Student: The target is the Mut7-C RNAse domain-containing protein from Desulfatibacillum, and the binder is a nanobody, with residues counted straight along each chain rather than by an antibody scheme.
Target sequence: MDPLLAVDRSMGRLAKWLRLLGYDTVFDPGMGDREFLSLAEQGRILITRTRALFGKAGEARMVEIVDGDPKVQLAETVKRLGLRIDRSKAFGRCIRCNVPVEPIERERAANRVPDYVFETHQDFAHCPRCKRIYWRGSHQNKGLAMLESVI
Starting binder sequence: QVQLVESGGGLAKPGGSLRLSCVATGTFSSRHIMGWYRQAPGKDRELVAEINSRGYPYYADSVKGRFTISRDDAKNAVYLQMSDLKSEDTAVYYCNIETMRAGRGYSEVDDYWGQGTRVTVSS

Backbone model:
């Protein structure tokens, strides 16, 4: 079973990438420390750059990420939590809405993606909330390739 | 800017027909999706039908076989022919234009909405 994650407000790019890898990741830049700590009561692993939060969430698992570089943050998070890149899960969750994306018929992706992407990809998904289109299963998916190069 | 004006709503009896029209004004990409959504009282807005600039239509299951969407690019218009109307089709119907903005590994959507036209189906 995949871990449930929460990322503190200082690491928005990390949160986006964890969602791209398919992990349920709570992130809200407007969330204060008390509310963030309370997410541990929902069984979430708290990922923070702030050492001062340690011990304030009881027995919650907390992971401290010190580095400010999002690529280093991702590599360290993946290592510390034993996360795996699973290409079948990649792009399976909306980076904006944190909800699972749904398959969309290829012809409906026409006019919703650049022509180059449409011509080189067969499988598309969309977010049922914000309607963003995601694609995967291609050597030309630069987003996934970048994430794989970091990890 | 893009503005959408719907017309053709009104009162219908079950089994009847209505034709909704929407005319867009302004300048927008030739690569856009035109569509119809509806919102019944107490429910979320839902997709009814859409049609892309290649003429490919898509219908919600609840209206397949009863509704037909079409577009006229010369007039910047989209139409919804509604046949075999049912009480559950009662809603405010909204015209929509969707345009794409490319992102890294995904595409974002910009939506434009009309003010809506009311369709009431009652016996």
């Amino acid at each position: 079973m995949d871990p449930l994650l929460a990322v503190d407000r200082s690491m928005g790019r990390l949160a986006k990438w964890l969602r791209l890898l398919g992990y349920d990741t709570v992130f809200d830049p407007g969330m204060g420390d008390r509310e963030f700590l309370s997410l541990a009561e929902q069984g979430r692993i708290l990922i923070t750059r702030t050492r001062a939060l340690f011990g304030k969430a009881g027995e919650a698992r907390m992971v401290e990420i010190v580095d400010g570089d999002p690529k280093v943050q991702l590599a360290e998070t993946v290592k510390r939590l034993g996360l795996r890149i699973d290409r079948s899960k990649a792009f399976g969750r909306c980076i904006r809405c944190n909800v699972p994306v749904e398959p969309i018929e290829r012809e409906r992706a026409a006019n919703r993606v650049p022509d180059y992407v449409f011509e080189t990809h067969q499988d598309f998904a969309h977010c049922p909330r914000c309607k963003r289109i995601y694609w995967r299963g291609s050597h030309q998916n630069k987003g996934l390739a970048m994430l794989e190069s970091v990890i | 800017q893009v503005q959408l004006v719907e017309s053709g709503g009104g009162l219908a009896k079950p089994g009847g027909s209505l034709r909704l029209s929407c005319v867009a004004t302004g300048t927008f990409s030739s690569r856009h999706i035109m569509g119809w959504y509806r919102q019944a009282p107490g429910k979320d807005r839902e997709l009814v039908a859409e049609i892309n600039s290649r003429g490919y239509p898509y219908y919600a299951d609840s209206v397949k076989g009863r509704f037909t969407i079409s577009r006229d690019d010369a007039k910047n218009a989209v139409y919804l022919q509604m046949s075999d109307l049912k009480s559950e089709d009662t809603a405010v119907y909204y015209c929509n234009i969707e345009t794409m903005r490319a992102g890294r590994g995904y595409s974002e959507v910009d939506d434009y909405w009309g003010q809506g036209t009311r369709v009431t189906v009652s016996s």
The structures and all effects on binding come from a structure prediction model's scoring of the interface; nothing here is measured.

Student: The first step makes three changes in CDR3: Ala102 to Val, Ser107 to Ala and Glu108 to Asp. Ala102 lies against the target's Pro114. Ser107 hydrogen-bonds to the backbone of the target's Arg112 and pairs backbone to backbone with its Ile133, while Glu108 forms a salt bridge with its Arg132. Is this variant predicted to bind less well than the starting design?

Tutor: No, it is predicted to bind better, so it becomes the incumbent. Val102 still lies against Pro114. Ala107 keeps the backbone pairing and now rests on the target's Trp135, and Asp108 bridges both Arg96 and Arg132. The second arginine partner may help, but the three changes can't be separated.

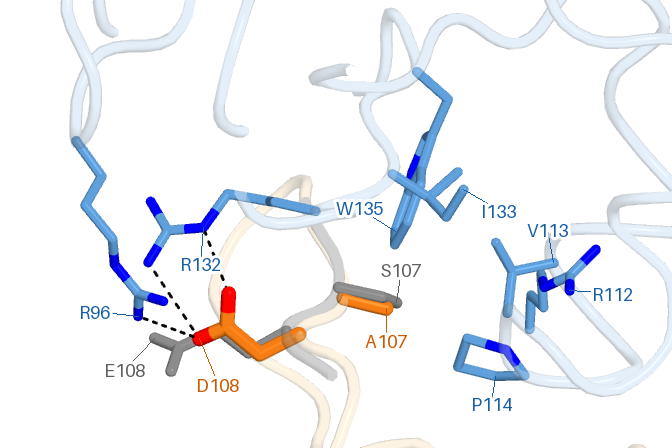
Ser107 to Ala and Glu108 to Asp, with old side chains in gray, new ones in orange and target residues, including Arg96, Arg132 and Trp135, in blue. These views use one predicted model apiece and draw its polar contacts as dashes; a bond that most other predictions lack is treated as absent in the text.

Student: The next step turns to CDR2, with Asn52 to Ser and Tyr56 to Arg. Asn52 only grazes the target's Glu107, Ala110 and Asn111; Tyr56 hydrogen-bonds to its Glu105 and lies against Glu107. In terms of predicted binding, is that an improvement or a regression?

Tutor: An improvement, by prediction, and both changes are carried forward. Ser52 now sits against the target's Asn111, which Arg56 just reaches. Nearby, the binder's Tyr58 takes up the hydrogen bond to Glu105, but its Arg31 loses a salt bridge with the target's Asp115. With gains and losses mixed, the contacts don't really explain the result.

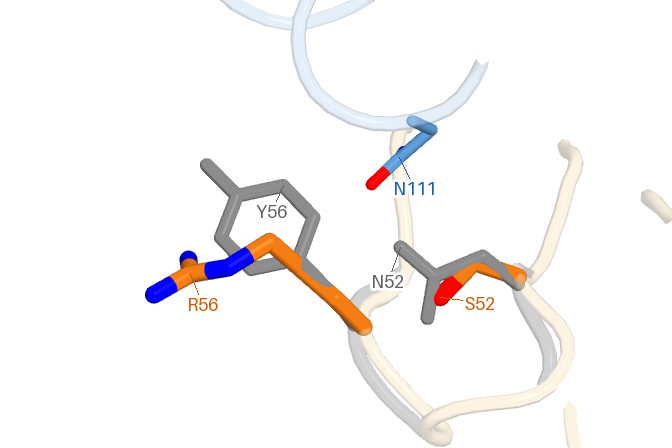
Tyr56 to Arg and Asn52 to Ser near the target's Asn111, with the old binder laid onto the new pose.

Student: Now Ile33 to Trp in CDR1 and Arg54 to Tyr in CDR2. Ile33 rests on the target's Asn111 and Arg112, and Arg54 has a salt bridge with its Asp115. Can I order this pair without worrying about losing binding?

Tutor: No, binding is predicted to drop sharply, so the incumbent stays. Trp33 covers the target's Arg108 and Arg112 and hydrogen-bonds to the backbone of Ala110, while Tyr54 lies on Asn111. The binder's Arg31 even picks up the bridge to Asp115. However, its Leu47 and Ser52 lose their contacts, so the bulky tryptophan may be crowding its neighbors.

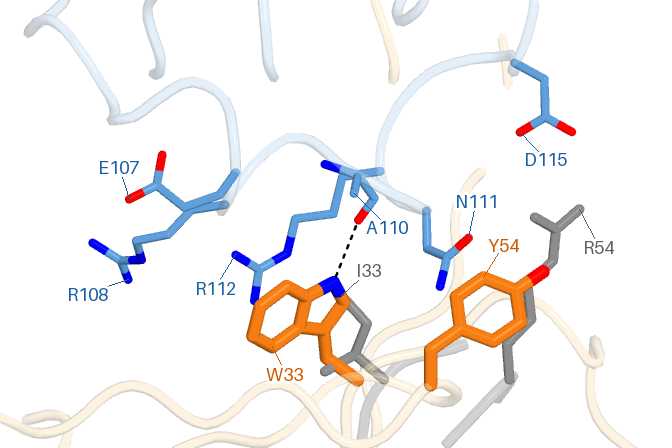
Ile33 to Trp and Arg54 to Tyr, with the target's Arg108, Asn111, Arg112 and Asp115 among the residues drawn.

Student: This step combines Arg31 to Leu in CDR1, Tyr58 to Asp in CDR2 and Asn96 to Tyr in CDR3. Arg31 skims the target's Val113 and Pro114, and Asn96 its Lys131. Tyr58 does more, with a hydrogen bond to Glu105 and contact with Glu107 and Arg108. True or false: these changes are predicted to make a weaker binder?

Tutor: True, and much weaker by prediction; the incumbent stands. None of the new side chains holds a steady target contact, the pose shifts, and the binder's Glu50 loses its salt bridge with the target's Arg108. One likely factor is Asp58, whose negative charge suits a spot beside Glu105 and Glu107 poorly.

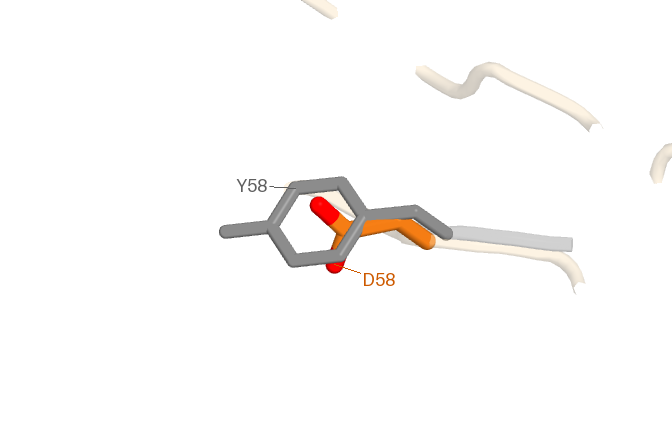
Tyr58 to Asp, with the old binder laid onto the new pose and no target residue close enough to be drawn.

Student: Tyr58 to Gln, then, together with Tyr106 to Arg in CDR3. In the incumbent, Tyr106 lies against the target's Arg132 and Tyr134, and Tyr58 has the contacts I just described. Briefly, what is the predicted effect on binding?

Tutor: It impairs it, so neither change is kept. Gln58 hydrogen-bonds to the backbone of the target's Glu107 but gives up Glu105 and Arg108. Arg106 still touches Arg132 and Tyr134, yet it brings one positive charge up to another, which probably costs something.

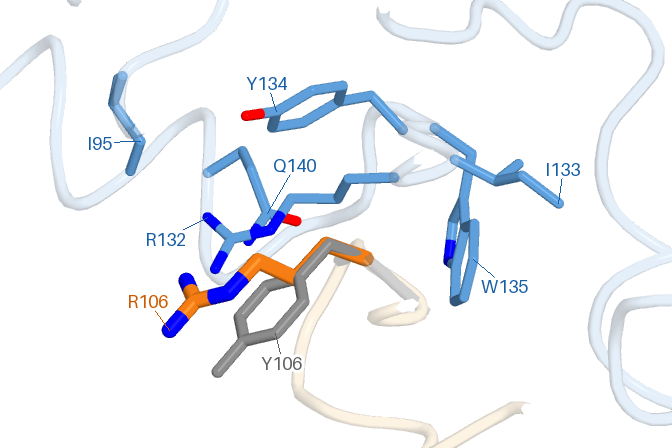
Tyr106 to Arg, with the target's Arg132 and Tyr134 among the residues drawn.

Student: The next two changes are conservative: Ser52 to Thr in CDR2 and Val109 to Ile in CDR3. Ser52 sits against the target's Asn111, and Val109 against its Lys131. Does this variant bind less well than the incumbent, by prediction?

Tutor: Yes, less well. Thr52 keeps Asn111, and Ile109 actually spreads over more of the target, reaching Arg112, Lys131 and Ile133. The binder's Leu47 does lose its contact with Arg108, but that hardly settles the matter. Extra contact doesn't guarantee a better prediction.

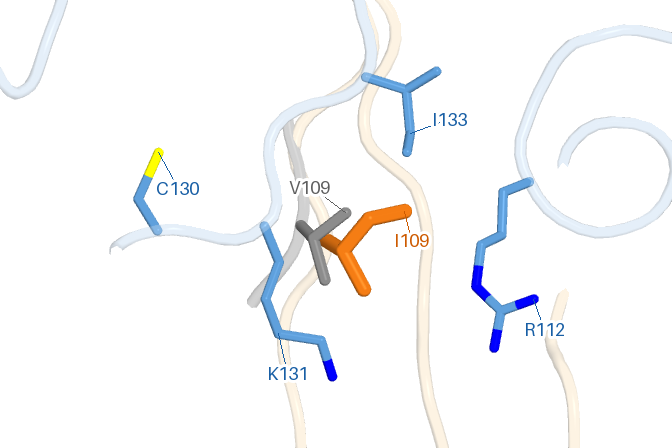
Val109 to Ile, with the target's Arg112, Cys130, Lys131 and Ile133 drawn.

Student: Back in CDR3, Tyr106 to Ile comes with Asp108 to Glu. Tyr106 covers the target's Arg132 and Tyr134, and Asp108 bridges its Arg96 and Arg132. Is the predicted result an improvement or a regression?

Tutor: A large regression, so the incumbent is unchanged. Ile106 keeps Tyr134 but loses Arg132. Glu108 keeps its bridge to Arg132 but loses the one to Arg96, and the backbone hydrogen bond from the binder's Arg104 to the target's Gln140 goes too. Losing the aromatic ring beside Arg132 and Tyr134 may matter, though the pair can't be untangled.

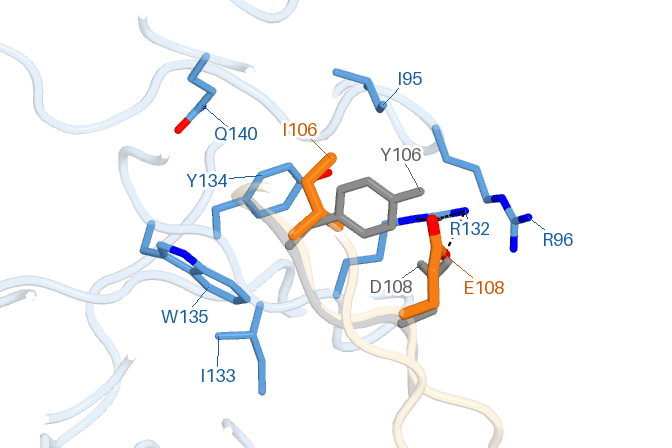
Tyr106 to Ile and Asp108 to Glu, with the target's Arg96, Arg132 and Tyr134 among the residues drawn.

Student: What about removing the charge: Asp108 to Asn, alongside Ser52 to Asn? Asp108 still has its two arginine bridges, and Ser52 its contact with the target's Asn111. Can I order that and expect to keep binding?

Tutor: No, binding is predicted to weaken. Asn52 adds a hydrogen bond to Asn111, but Asn108 has only a hydrogen bond to Arg132 where there were salt bridges. Neutral asparagine is probably a poorer match for those positive arginines.

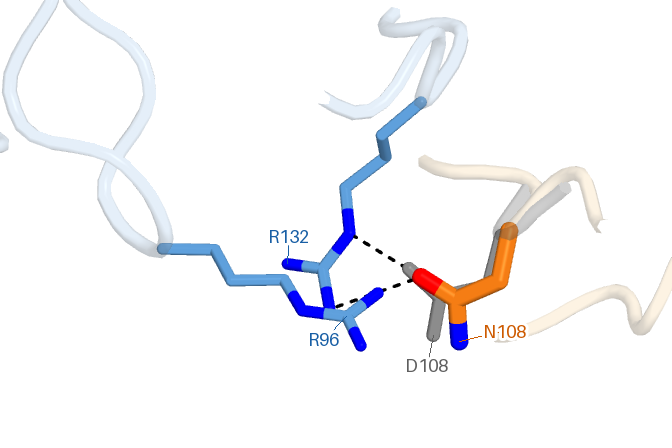
Asp108 to Asn beside the target's Arg96 and Arg132.

Student: Now Tyr58 to Glu and Tyr106 to Pro. Tyr58 touches the target's Glu105, Glu107 and Arg108; Tyr106 touches its Arg132 and Tyr134. True or false: this is predicted to weaken the binder?

Tutor: True, and severely. The model can't settle on a reliable placement, so there are no new contacts to read. Glu58 would put a negative charge near the target's Glu105 and Glu107, a plausible problem, but proline came in at the same time.

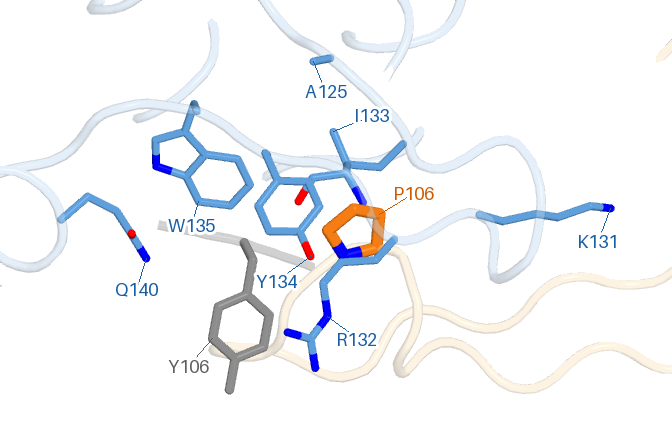
Tyr106 to Pro, with the variant laid onto the earlier design's pose and the target's Arg132 and Tyr134 among the residues drawn.

Student: Three CDR3 changes follow: Glu98 to Arg, Gly105 to Ala and Asp108 to Ser. Glu98 forms salt bridges with the target's Arg112 and Lys131, Gly105 pairs backbone to backbone with its Trp135, and Asp108 bridges Arg96 and Arg132. Briefly, the predicted effect?

Tutor: It impairs binding badly, and again no trustworthy pose emerges. Arg98 would face Arg112 and Lys131 with a matching positive charge, so repulsion is a reasonable suspect. The share of each change remains unknown.

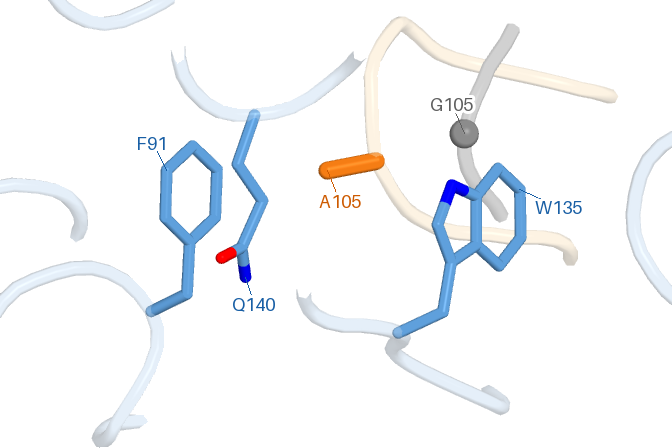
Gly105 to Ala, with the target's Phe91, Trp135 and Gln140 drawn.

Student: Next, Tyr58 to Leu in CDR2 with Met100 to Ile in CDR3. Tyr58 has its hydrogen bond to the target's Glu105 and its contact with Glu107 and Arg108, and Met100 lies on Arg112. Is this predicted to bind less well than the incumbent?

Tutor: No, better, so it becomes the new incumbent. Leu58 keeps Glu107 and Arg108 but gives up the hydrogen bond to Glu105. Ile100 stays on Arg112, and the binder's Glu50 gains a hydrogen bond to the target's Asn111. That gain may contribute, but the contacts don't show which change matters.

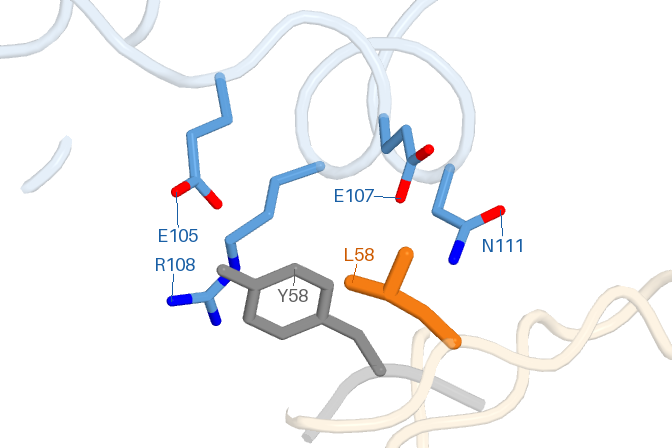
Tyr58 to Leu, with the target's Glu105, Glu107, Arg108 and Asn111 drawn.

Student: From this incumbent, the step is Leu58 to Ile, Val102 to Met and Tyr106 to Lys. Leu58 rests on the target's Glu107 and Arg108, Val102 on Pro114, and Tyr106 on Arg132 and Tyr134. Improvement or regression, by prediction?

Tutor: A regression; the incumbent holds. Ile58 and Lys106 touch the same target residues as before, and Met102 adds Trp135 to Pro114. Lys106 does place a positive charge by Arg132, which may count against it.

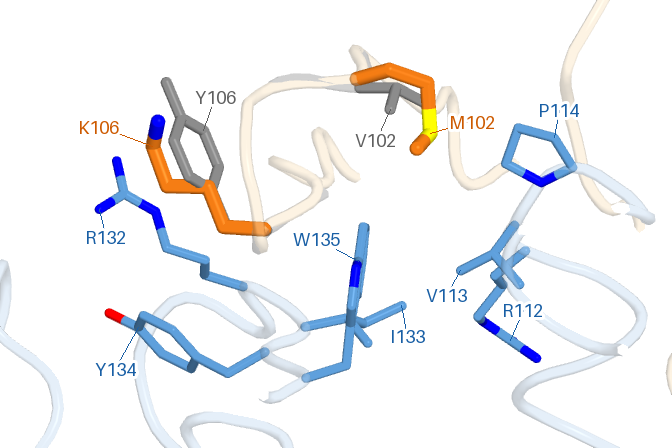
Tyr106 to Lys and Val102 to Met, with the target's Pro114, Arg132, Tyr134 and Trp135 among the residues drawn.

Student: Then Tyr106 to Leu, Ala107 to Trp and Val109 to Met. Tyr106 is as before, Ala107 pairs with the backbone of the target's Ile133 and rests on Trp135, and Val109 touches Lys131 and Ile133. Can I order it without fearing for binding?

Tutor: No, a large loss is predicted, with no dependable pose. Trp107 is far bulkier than the alanine nestled against Trp135, so it may simply not fit, though the other two changes could share the blame.

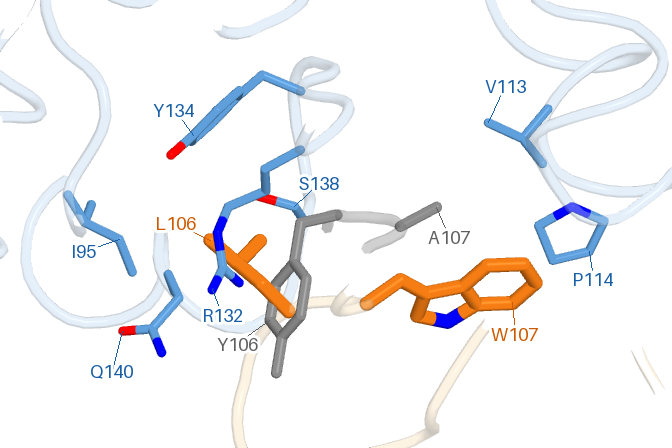
Ala107 to Trp and Tyr106 to Leu, with the target's Pro114, Arg132 and Tyr134 among the residues drawn.

Student: Leu58 to His and Val102 to Trp come next. Leu58 lies on the target's Glu107 and Arg108, Val102 on its Pro114. True or false: the binder is predicted to become weaker?

Tutor: False; predicted binding barely shifts, and the incumbent is retained. His58 hydrogen-bonds to Glu105 and Glu107, and Trp102 to the backbone of Arg112 while covering Val113 and Pro114. Against that, Glu50 loses its hydrogen bond to Asn111 and Val109 its contact with Ile133, so gains and losses may roughly cancel.

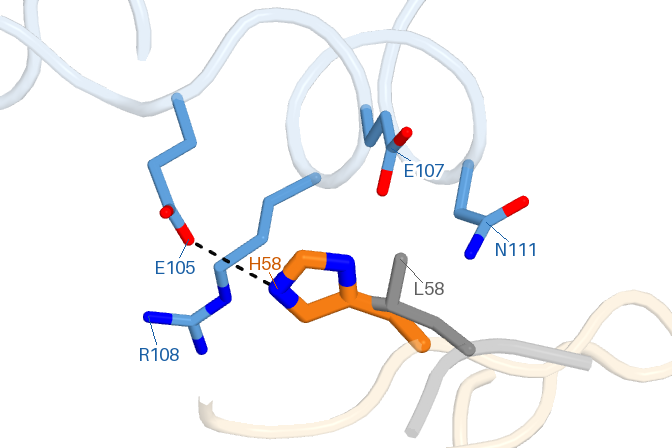
Leu58 to His, with the target's Glu105, Glu107, Arg108 and Asn111 drawn.

Student: Now Gly103 to Val and Arg104 to Leu, both in CDR3. Gly103 just brushes the target's Trp135; Arg104 lies against His139 and makes a backbone hydrogen bond to Gln140. Briefly, what happens to predicted binding?

Tutor: It is impaired. Val103 still only brushes Trp135. Leu104 moves to the target's Lys142, losing both His139 and the Gln140 hydrogen bond, and Asp108 loses its bridge to Arg96. Those losses fit the weaker prediction.

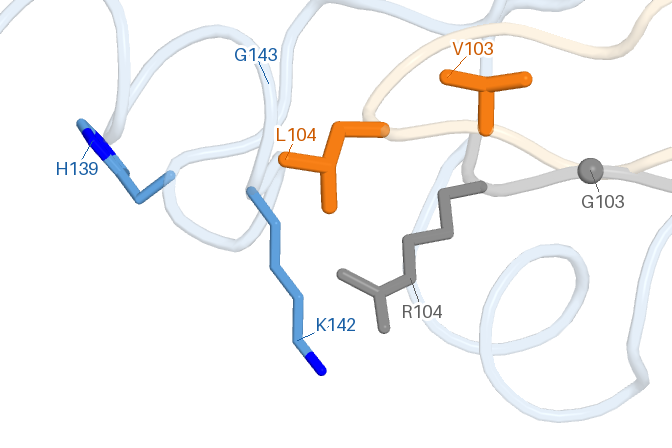
Arg104 to Leu and Gly103 to Val, with the target's His139, Lys142 and Gly143 drawn.

Student: Here the changes are Ser52 to Asp, Gly105 to Asn and Asp111 to Ser. Ser52 touches the target's Asn111, Gly105 pairs with the backbone of Trp135, and Asp111 has a salt bridge with Lys131. Does this variant bind less well than the incumbent, by prediction?

Tutor: Yes, less well. Asp52 keeps Asn111, and Asn105 keeps its pairing and adds Gln140, but Ser111 has no steady contact. Losing the charge pair with Lys131 is a likely contributor, though not an isolated one.

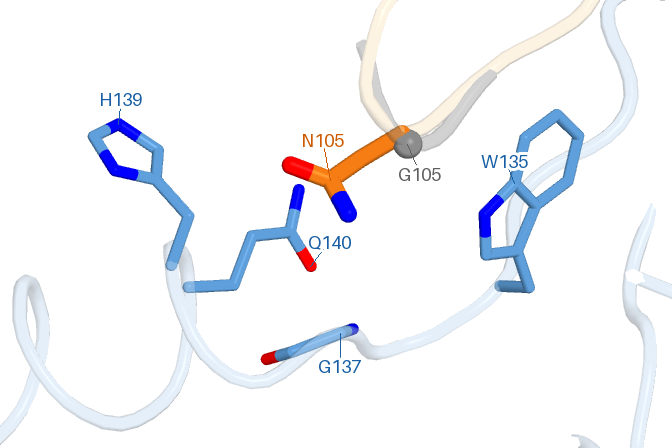
Gly105 to Asn, with the target's Trp135, Gly137, His139 and Gln140 drawn.

Student: So which design finishes as the best?

Tutor: The one that brought in Leu58 and Ile100, on top of Ser52, Arg56, Val102, Ala107 and Asp108. It is predicted to bind far better than the start.
Final binder sequence: QVQLVESGGGLAKPGGSLRLSCVATGTFSSRHIMGWYRQAPGKDRELVAEISSRGRPLYADSVKGRFTISRDDAKNAVYLQMSDLKSEDTAVYYCNIETIRVGRGYADVDDYWGQGTRVTVSS

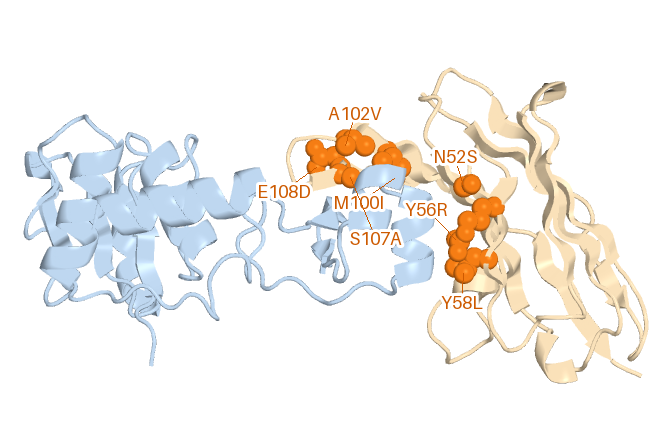
The whole final complex, target pale blue and binder pale orange, with side chains that differ from the start as orange spheres.

Student: What does this target want from a binder?

Tutor: Above all, the predictions favor negative charge facing its arginines and lysine. Glu50 meets Arg108 and Arg112, Glu98 meets Arg112 and Lys131, Asp108 meets Arg96 and Arg132, and Asp111 meets Lys131. At 108, Glu, Asn and Ser each appeared only in weaker variants than Asp, always with other changes.

Position 106 favors tyrosine against Arg132 and Tyr134: Arg, Lys, Ile, Leu and Pro all came in losing combinations. Position 107 seems to want a small residue beside Trp135, and Gly105 and Arg104 are best left alone. Position 58 accepts Leu, with His about level in combination, but acids near Glu105 and Glu107 look risky. Ser52 is worth keeping, since Thr, Asn and Asp all arrived in weaker variants, and so is Ile33 on Asn111 and Arg112. Position 102 is more tolerant: Val works, and Trp came in a variant that held level.

Avoid adding positive charge opposite the arginines and lysine, or bulk where the fit is close. Most of these changes were tested together, so treat each lesson as a lead rather than a proven rule.